# A helical minibinder against a plant RNA polymerase subunit

The starting design was a 63-residue minibinder whose second and third helices lay across strands and loops of its target, a DNA-directed RNA polymerase subunit from flowering plants (Mesangiospermae).

Target sequence: MVFFEVEMQWNVLISPTELDAKGLLLQKAIIVRLMEEFASRKASKEHGYYVAVTSLNSIGEGKVRGLTGDVLFPVTFSCLTQKPAKGEILQGSVEKILKHGIFLKSGPMESIFLPEKMMKDYHYVAGENPVFLNDKHSKLEKDTIVRFKVLGFKWLEYDRQFQLLATLAGDFLGPI

Starting binder sequence: PSPMQRRVDRQLEGAKGYTLDQALDLFFAFLSMARRGEISEDNFARGVDVVVDAMEREARARQ

Modelled complex:
């Protein structure tokens, strides 16, 4: 994964109860809301997966919104993000097994496809619980941890996440 | 053949000779369709073949 430090400006809505409750500082309330938004959004096309706020750079003048008295603050902050990289080695778990390949999960990446033709020496075995087997009786089944290489990735707007293509071609790749 | 099948067939026919980057773009489009249930398993596998073929062509060109 490639890491970036980026500066962004988001509008953050803070309720009056969040400002005055238990003596909380405005900065703490804003950071909590930013981290909640990171978890909700997860990733963006331009920056990748949100990892952490690194600094709170400025808080603009708040505008009172609506009948509730909520205050909208324009906030400029820096954060750490990360993207997948071609050729990198990752570990993931088998999520779903199909005739032509396997879907894997790896941390925040929930859509990684490993084609049968890229498994080298593994072959599909049909059944009630399908698996891929090799000549040494090693198997790829649901929940198996797999070490793989990223062949490519793309942001798919419909899915609002990165899609990855994986391979086991190379040394020290496969189930662990 | 259905209108979707004809569209997939046209895309696959035009994919002969794709670079690896072009093949990956086609594959990820097919993957998105597969997640929505809009492409058959056999047609999805043909998209994988386009990627494998492009990889083999690039490997041969380096020798």
């Amino acid at each position: 994964m490639v890491f970036f430090e980026v500066e962004m400006q988001w509008n953050v809505l803070i309720s009056p109860t969040e400002l005055d409750a238990k003596g909380l500082l405005l900065q703490k309330a804003i950071i909590v809301r930013l981290m909640e938004e990171f978890a909700s959004r997860k990733a963006s096309k331009e920056h990748g997966y949100y990892v952490a706020v690194t600094s709170l750079n400025s808080i603009g003048e708040g505008k009172v919104r609506g009948l509730t008295g909520d205050v909208l603050f324009p906030v400029t902050f820096s954060c750490l993000t990360q993207k997948p990289a071609k050729g990198e080695i990752l570990q993931g778990s088998v999520e779903k097994i199909l005739k032509h390949g396997i879907f894997l999960k790896s941390g925040p990446m929930e859509s990684i496809f490993l084609p049968e033709k890229m498994m080298k020496d593994y072959h599909y075995v049909a059944g009630e619980n399908p698996v891929f087997l090799n000549d040494k009786h090693s198997k790829l089944e649901k929940d198996t941890i797999v070490r793989f290489k990223v062949l490519g990735f793309k942001w798919l707007e419909y899915d609002r996440q990165f899609q990855l293509l994986a391979t086991l071609a190379g040394d020290f790749l496969g189930p662990i | 053949p259905s209108p979707m099948q004809r569209r997939v067939d046209r895309q696959l026919e035009g994919a002969k000779g794709y670079t690896l980057d072009q093949a990956l773009d086609l594959f990820f489009a097919f993957l998105s369709m597969a997640r929505r249930g809009e492409i058959s398993e056999d047609n999805f596998a043909r998209g994988v073949d386009v990627v494998v073929d492009a990889m083999e062509r690039e490997a041969r060109a380096r020798q």

On the binder's helix 2, Phe27, Phe28 and Leu31 covered a largely nonpolar surface that included the target's Phe103, Phe113 and Leu165. Helix 3 added Phe44, Ala45, Val48, Val52 and Met55. The binder's Asp21, Asp25 and Asp49 formed salt bridges with the target's Lys86, Lys154 and Lys117, respectively.

All structures were computed, and every statement about binding rests on a prediction, not a measurement. Each trial made one edit to the incumbent, the best design so far, and was compared with it.

## Trial 1: R36W

R36W was predicted to be harmless but no help, and was not kept. Arg36 had rested against the target's Tyr158. The tryptophan variant could not be placed reliably, so whether it preserved that contact was unknown.

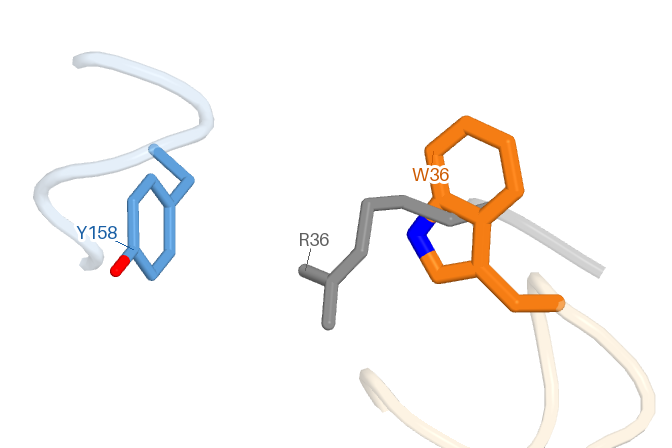
R36W beside target Tyr158, with the old side chain in gray, the new one in orange and target residues in blue. Throughout, dashed lines are the polar contacts of just the one model drawn; the text counts only contacts that most of the models share.

## Trial 2: D25W

D25W was predicted to impair binding and was dropped. It removed the charge that paired with the target's Lys154. No dependable model emerged, but either the lost charge or the added bulk could have been responsible.

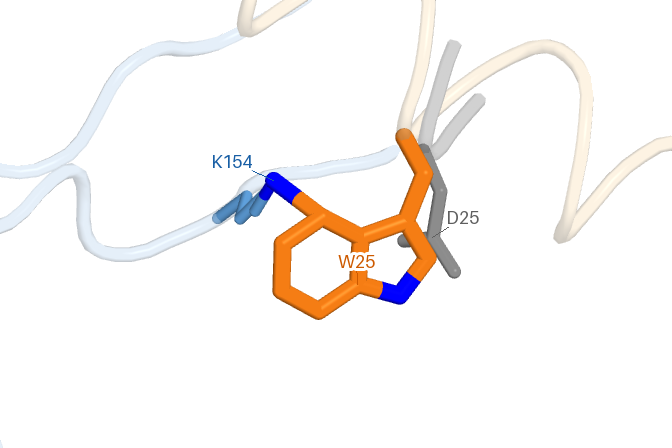
D25W with target Lys154.

## Trial 3: F28L

Predicted affinity was lower with F28L, so the incumbent stood. Phe28 had spanned two target strands, touching Gly152 through Lys154, Leu156, and Gln163 through Leu165. Leucine's placement was uncertain, but it probably could not cover as much as the broad, flat ring.

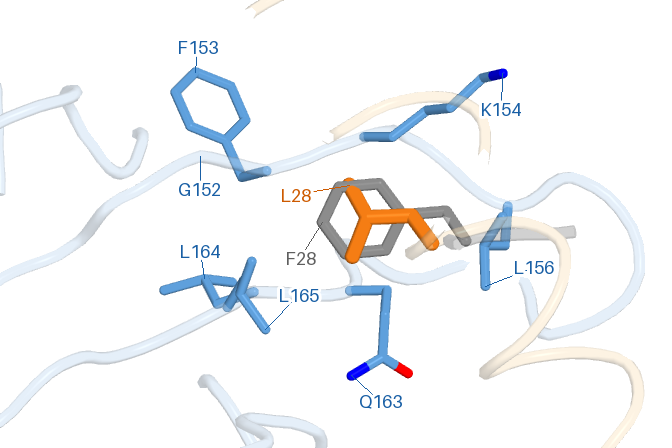
F28L with target residues including Gly152, Lys154, Gln163 and Leu165.

## Trial 4: D25E

The predicted effect of D25E was neutral, and aspartate stayed. Glutamate retained the charge that had faced the target's Lys154, although the model was too uncertain to show a salt bridge. Together with D25W, this suggested that an acid suited the position better than a large aromatic ring.

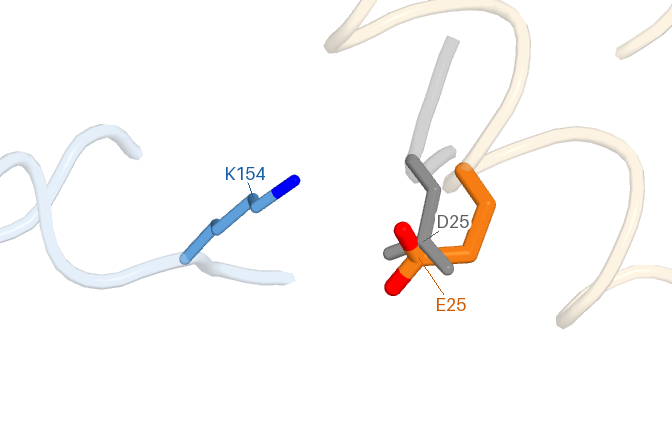
D25E with target Lys154.

## Trial 5: V48T

V48T was expected neither to help nor to hurt, and was set aside. Threonine, similar in shape to valine, kept the contact with the target's Pro115 and also reached Phe113, while the binder's Val51 met target Leu165. These additional contacts brought no evident benefit.

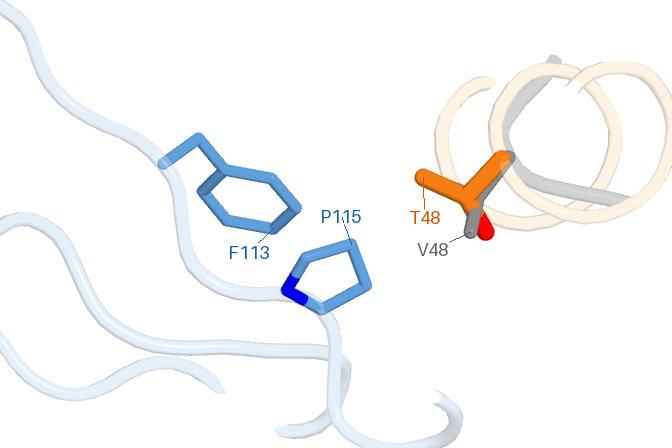
V48T with target Phe113 and Pro115.

## Trial 6: D42N

D42N left predicted affinity about the same and was not adopted. Neither aspartate nor asparagine at this helix 3 position held a lasting contact with the target, which probably explained why the charge mattered little.

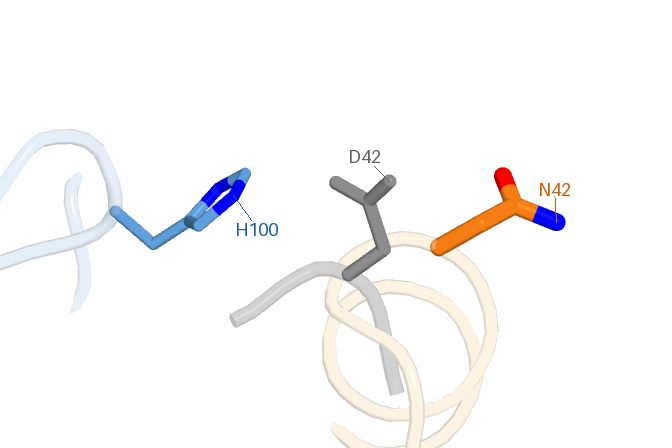
D42N with target His100.

## Trial 7: D49W

D49W was predicted to be harmful and was rejected. Asp49 had linked helix 3 to the target's Lys117 through a salt bridge, which tryptophan cannot form. That loss was a plausible cause, though the variant's geometry remained unresolved.

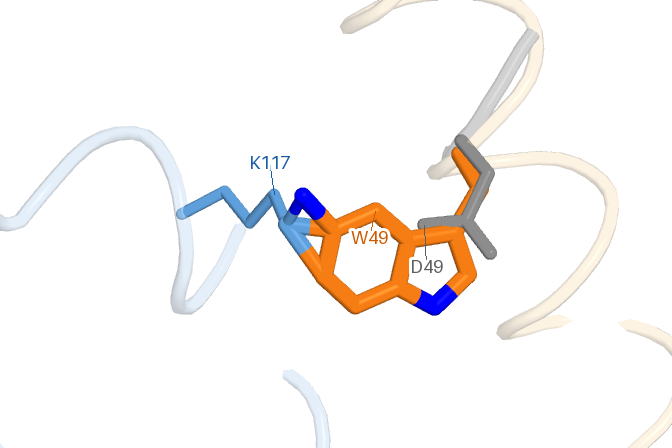
D49W with target Lys117.

## Trial 8: F44W

F44W was predicted to make little difference, leaving the incumbent in place. Phe44 had leaned on the target's Phe113. The larger ring had no trustworthy modelled position, so contacts could not explain the result.

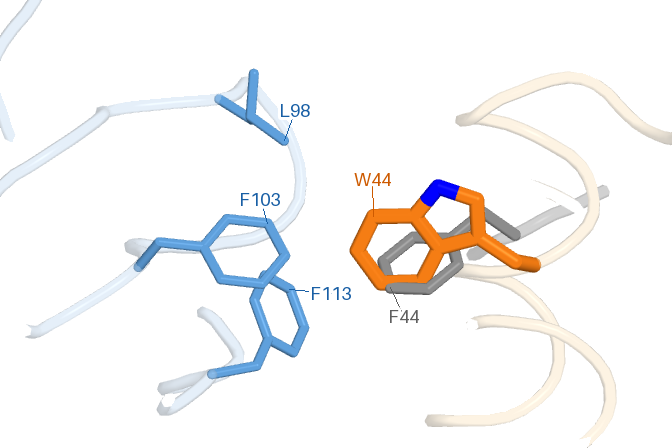
F44W with target Leu98, Phe103 and Phe113.

## Trial 9: D21Y

D21Y was expected to hurt and was discarded. Asp21 had paired with Lys86 in a target loop. The tyrosine variant gave no reliable structure, but a neutral ring presumably made a poor substitute for a carboxylate facing lysine.

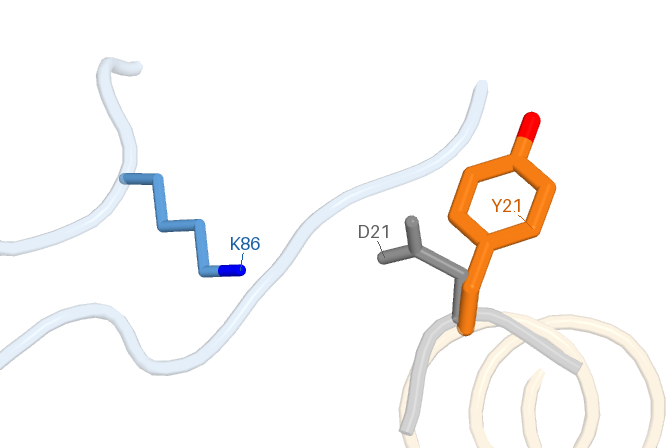
D21Y with target Lys86.

## Trial 10: F44L

F44L was predicted to improve binding greatly, and the variant became the incumbent. Leucine still touched the target's Phe113, and new contacts appeared nearby: binder Arg35 met target Phe103, binder Glu41 met target Leu98, and binder Asp42 hydrogen-bonded to target His100. Since tryptophan had offered nothing here, a smaller, nonaromatic side chain may have let both helices settle more closely against the target.

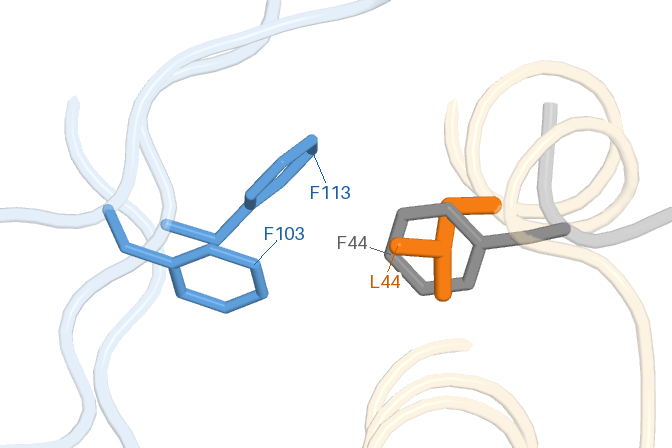
F44L with target Phe103 and Phe113.

## Trial 11: M55G

The predicted effect of M55G was negative, so methionine remained. In the incumbent, Met55 lay against the target's Leu151, whereas glycine made no persistent contact. The edit probably gave up nonpolar burial and may also have loosened helix 3.

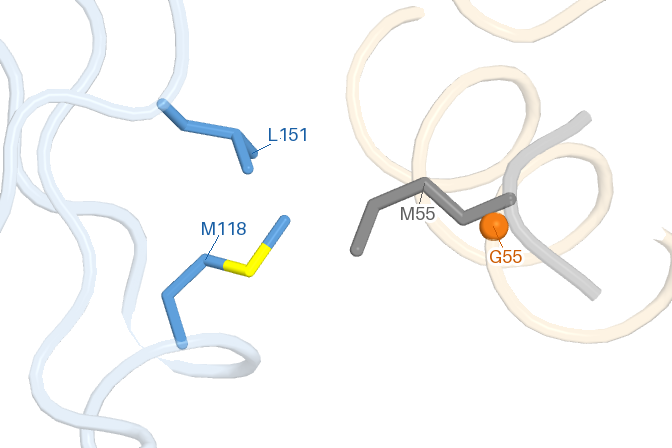
M55G with target Met118 and Leu151.

## Trial 12: F27I

Predicted affinity was far lower with F27I, which was rejected. Phe27 had nestled against the target's Phe113 and Leu165. The variant could not be modelled with confidence, but the shorter, β-branched isoleucine may have failed to fill that space. What had suited position 44, a smaller aliphatic residue, did not suit this one.

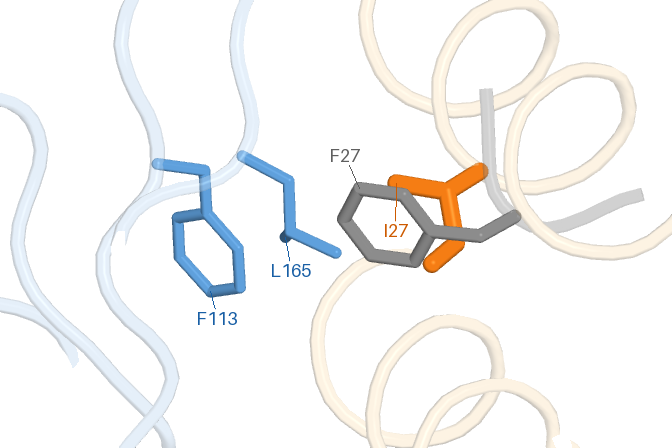
F27I with target Phe113 and Leu165.

## Trial 13: R35Q

R35Q was predicted to be helpful and was carried forward alongside F44L. Arg35 had been in contact with the target's Phe103 and Ser111. Glutamine stayed against Phe103 and formed hydrogen bonds to Ser111 and Gln163. Its shorter side chain, ending in an amide that can both donate and accept such bonds, seemed a better match for these neutral polar partners.

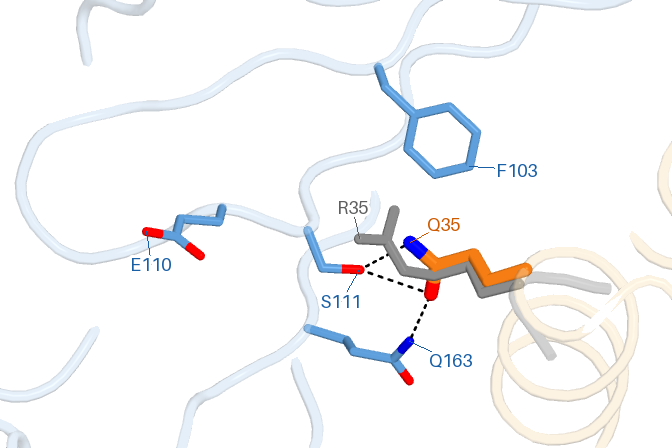
R35Q with target Phe103, Glu110, Ser111 and Gln163.

## Trial 14: A34F

Predicted affinity was higher with A34F, which joined the incumbent. Ala34 had made no stable contact, whereas phenylalanine reached the target's Leu98 and Phe103. The binder's Glu41 also gained contacts with target Lys99 and His100, including a hydrogen bond to the His100 backbone.

Meanwhile, binder Asp25 lost its salt bridge to target Lys154. The added nonpolar coverage and loop contacts apparently outweighed that loss, suggesting that this bridge was dispensable.

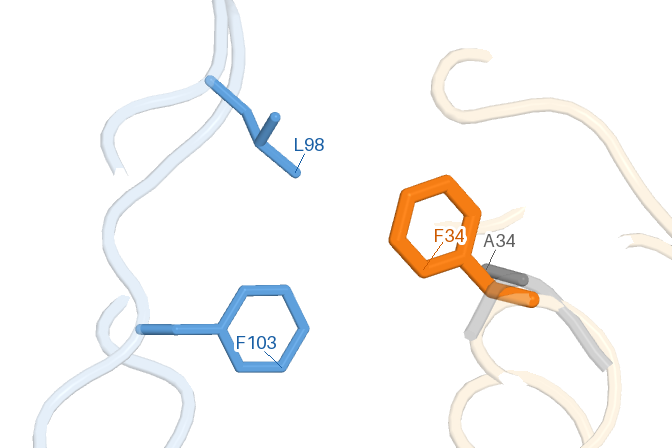
A34F with target Leu98 and Phe103.

## Trial 15: E41V

E41V was predicted to be harmless, without a gain that would carry it forward. Glu41 had lain along the target's Leu98, Lys99 and His100, hydrogen-bonding to the backbone of the latter two. Valine kept only the packing against Leu98 and His100. Perhaps the hydrogen bonds had done little more than repay the cost of drawing glutamate out of water.

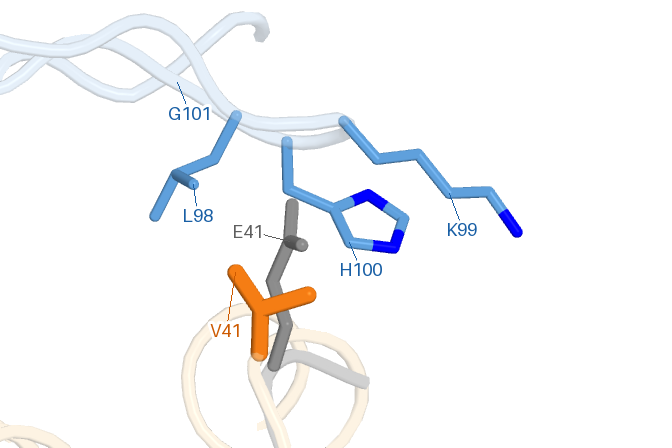
E41V with target Leu98, Lys99, His100 and Gly101.

## Trial 16: V52P

V52P was predicted to impair binding and was dropped. Val52 had touched the target's Lys117, while proline met Met118 instead. Binder Asp49 and Val51 gained packing against target Lys117 and Met118, respectively, but binder Gln35 lost its contact with target Phe103. Proline lacks the backbone amide hydrogen that a helix needs, so these shifts may have reflected a distorted helix 3.

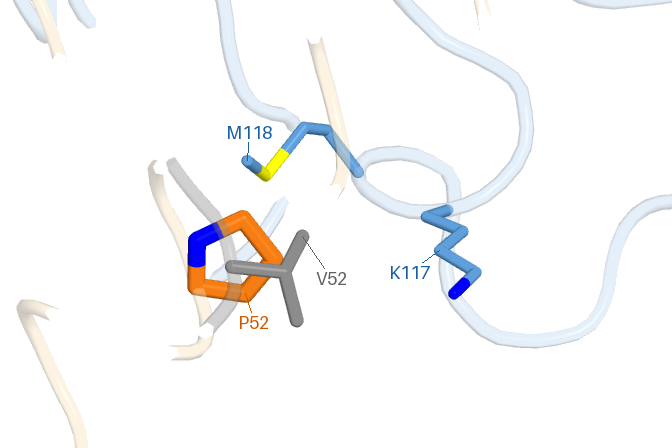
V52P with target Lys117 and Met118.

## Trial 17: Y18F

Y18F had no clear predicted effect, and tyrosine was retained. The position lay in a binder loop where neither ring engaged the target consistently, so the hydroxyl group probably contributed little to the interface.

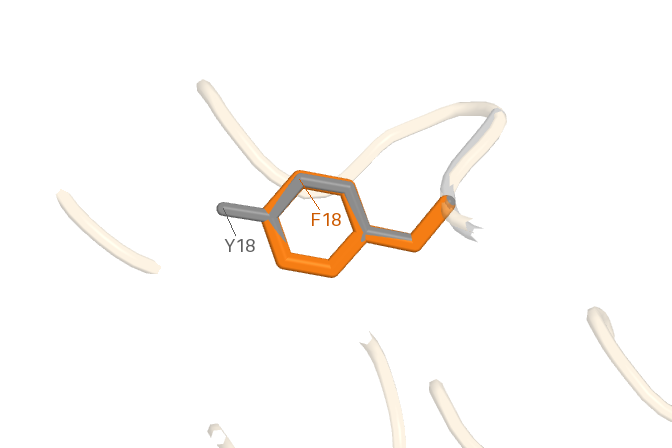
Y18F, with no target residue near enough to be drawn.

## The design carrying F44L, R35Q and A34F

The best design overall combined these three edits. Its predicted affinity was far higher than that of the start, and its interface was modelled with confidence.

Final binder sequence: PSPMQRRVDRQLEGAKGYTLDQALDLFFAFLSMFQRGEISEDNLARGVDVVVDAMEREARARQ

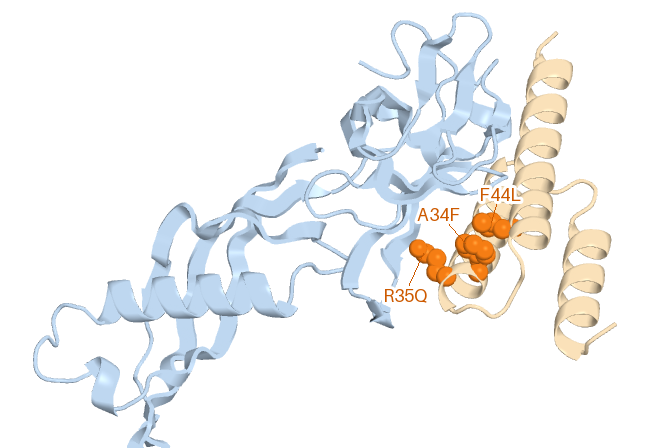
The final complex, with the target in pale blue, the binder in pale orange and side chains that differ from the start as orange spheres.

## What this target wants from a binder

The predictions favor a nonpolar core with side chains sized for each site. On binder helix 2, they favor phenylalanine at 27 against target Phe113 and Leu165, at 28 across the strands bearing Gly152 and Gln163, and at 34 against Leu98 and Phe103. On helix 3, they favor leucine over an aromatic ring at 44, and a substantial nonpolar residue such as methionine at 55.

Around this core, they favor glutamine at binder position 35, facing target Ser111 and Gln163, and acids at 21 and 49, facing target Lys86 and Lys117. Binder positions 18, 36, 41, 42 and 48 each tolerated the one substitution tried.

The predictions argue against smaller aliphatic residues at 27 or 28, bulky aromatics at 21, 25 or 49, and helix breakers such as proline at 52 or glycine at 55.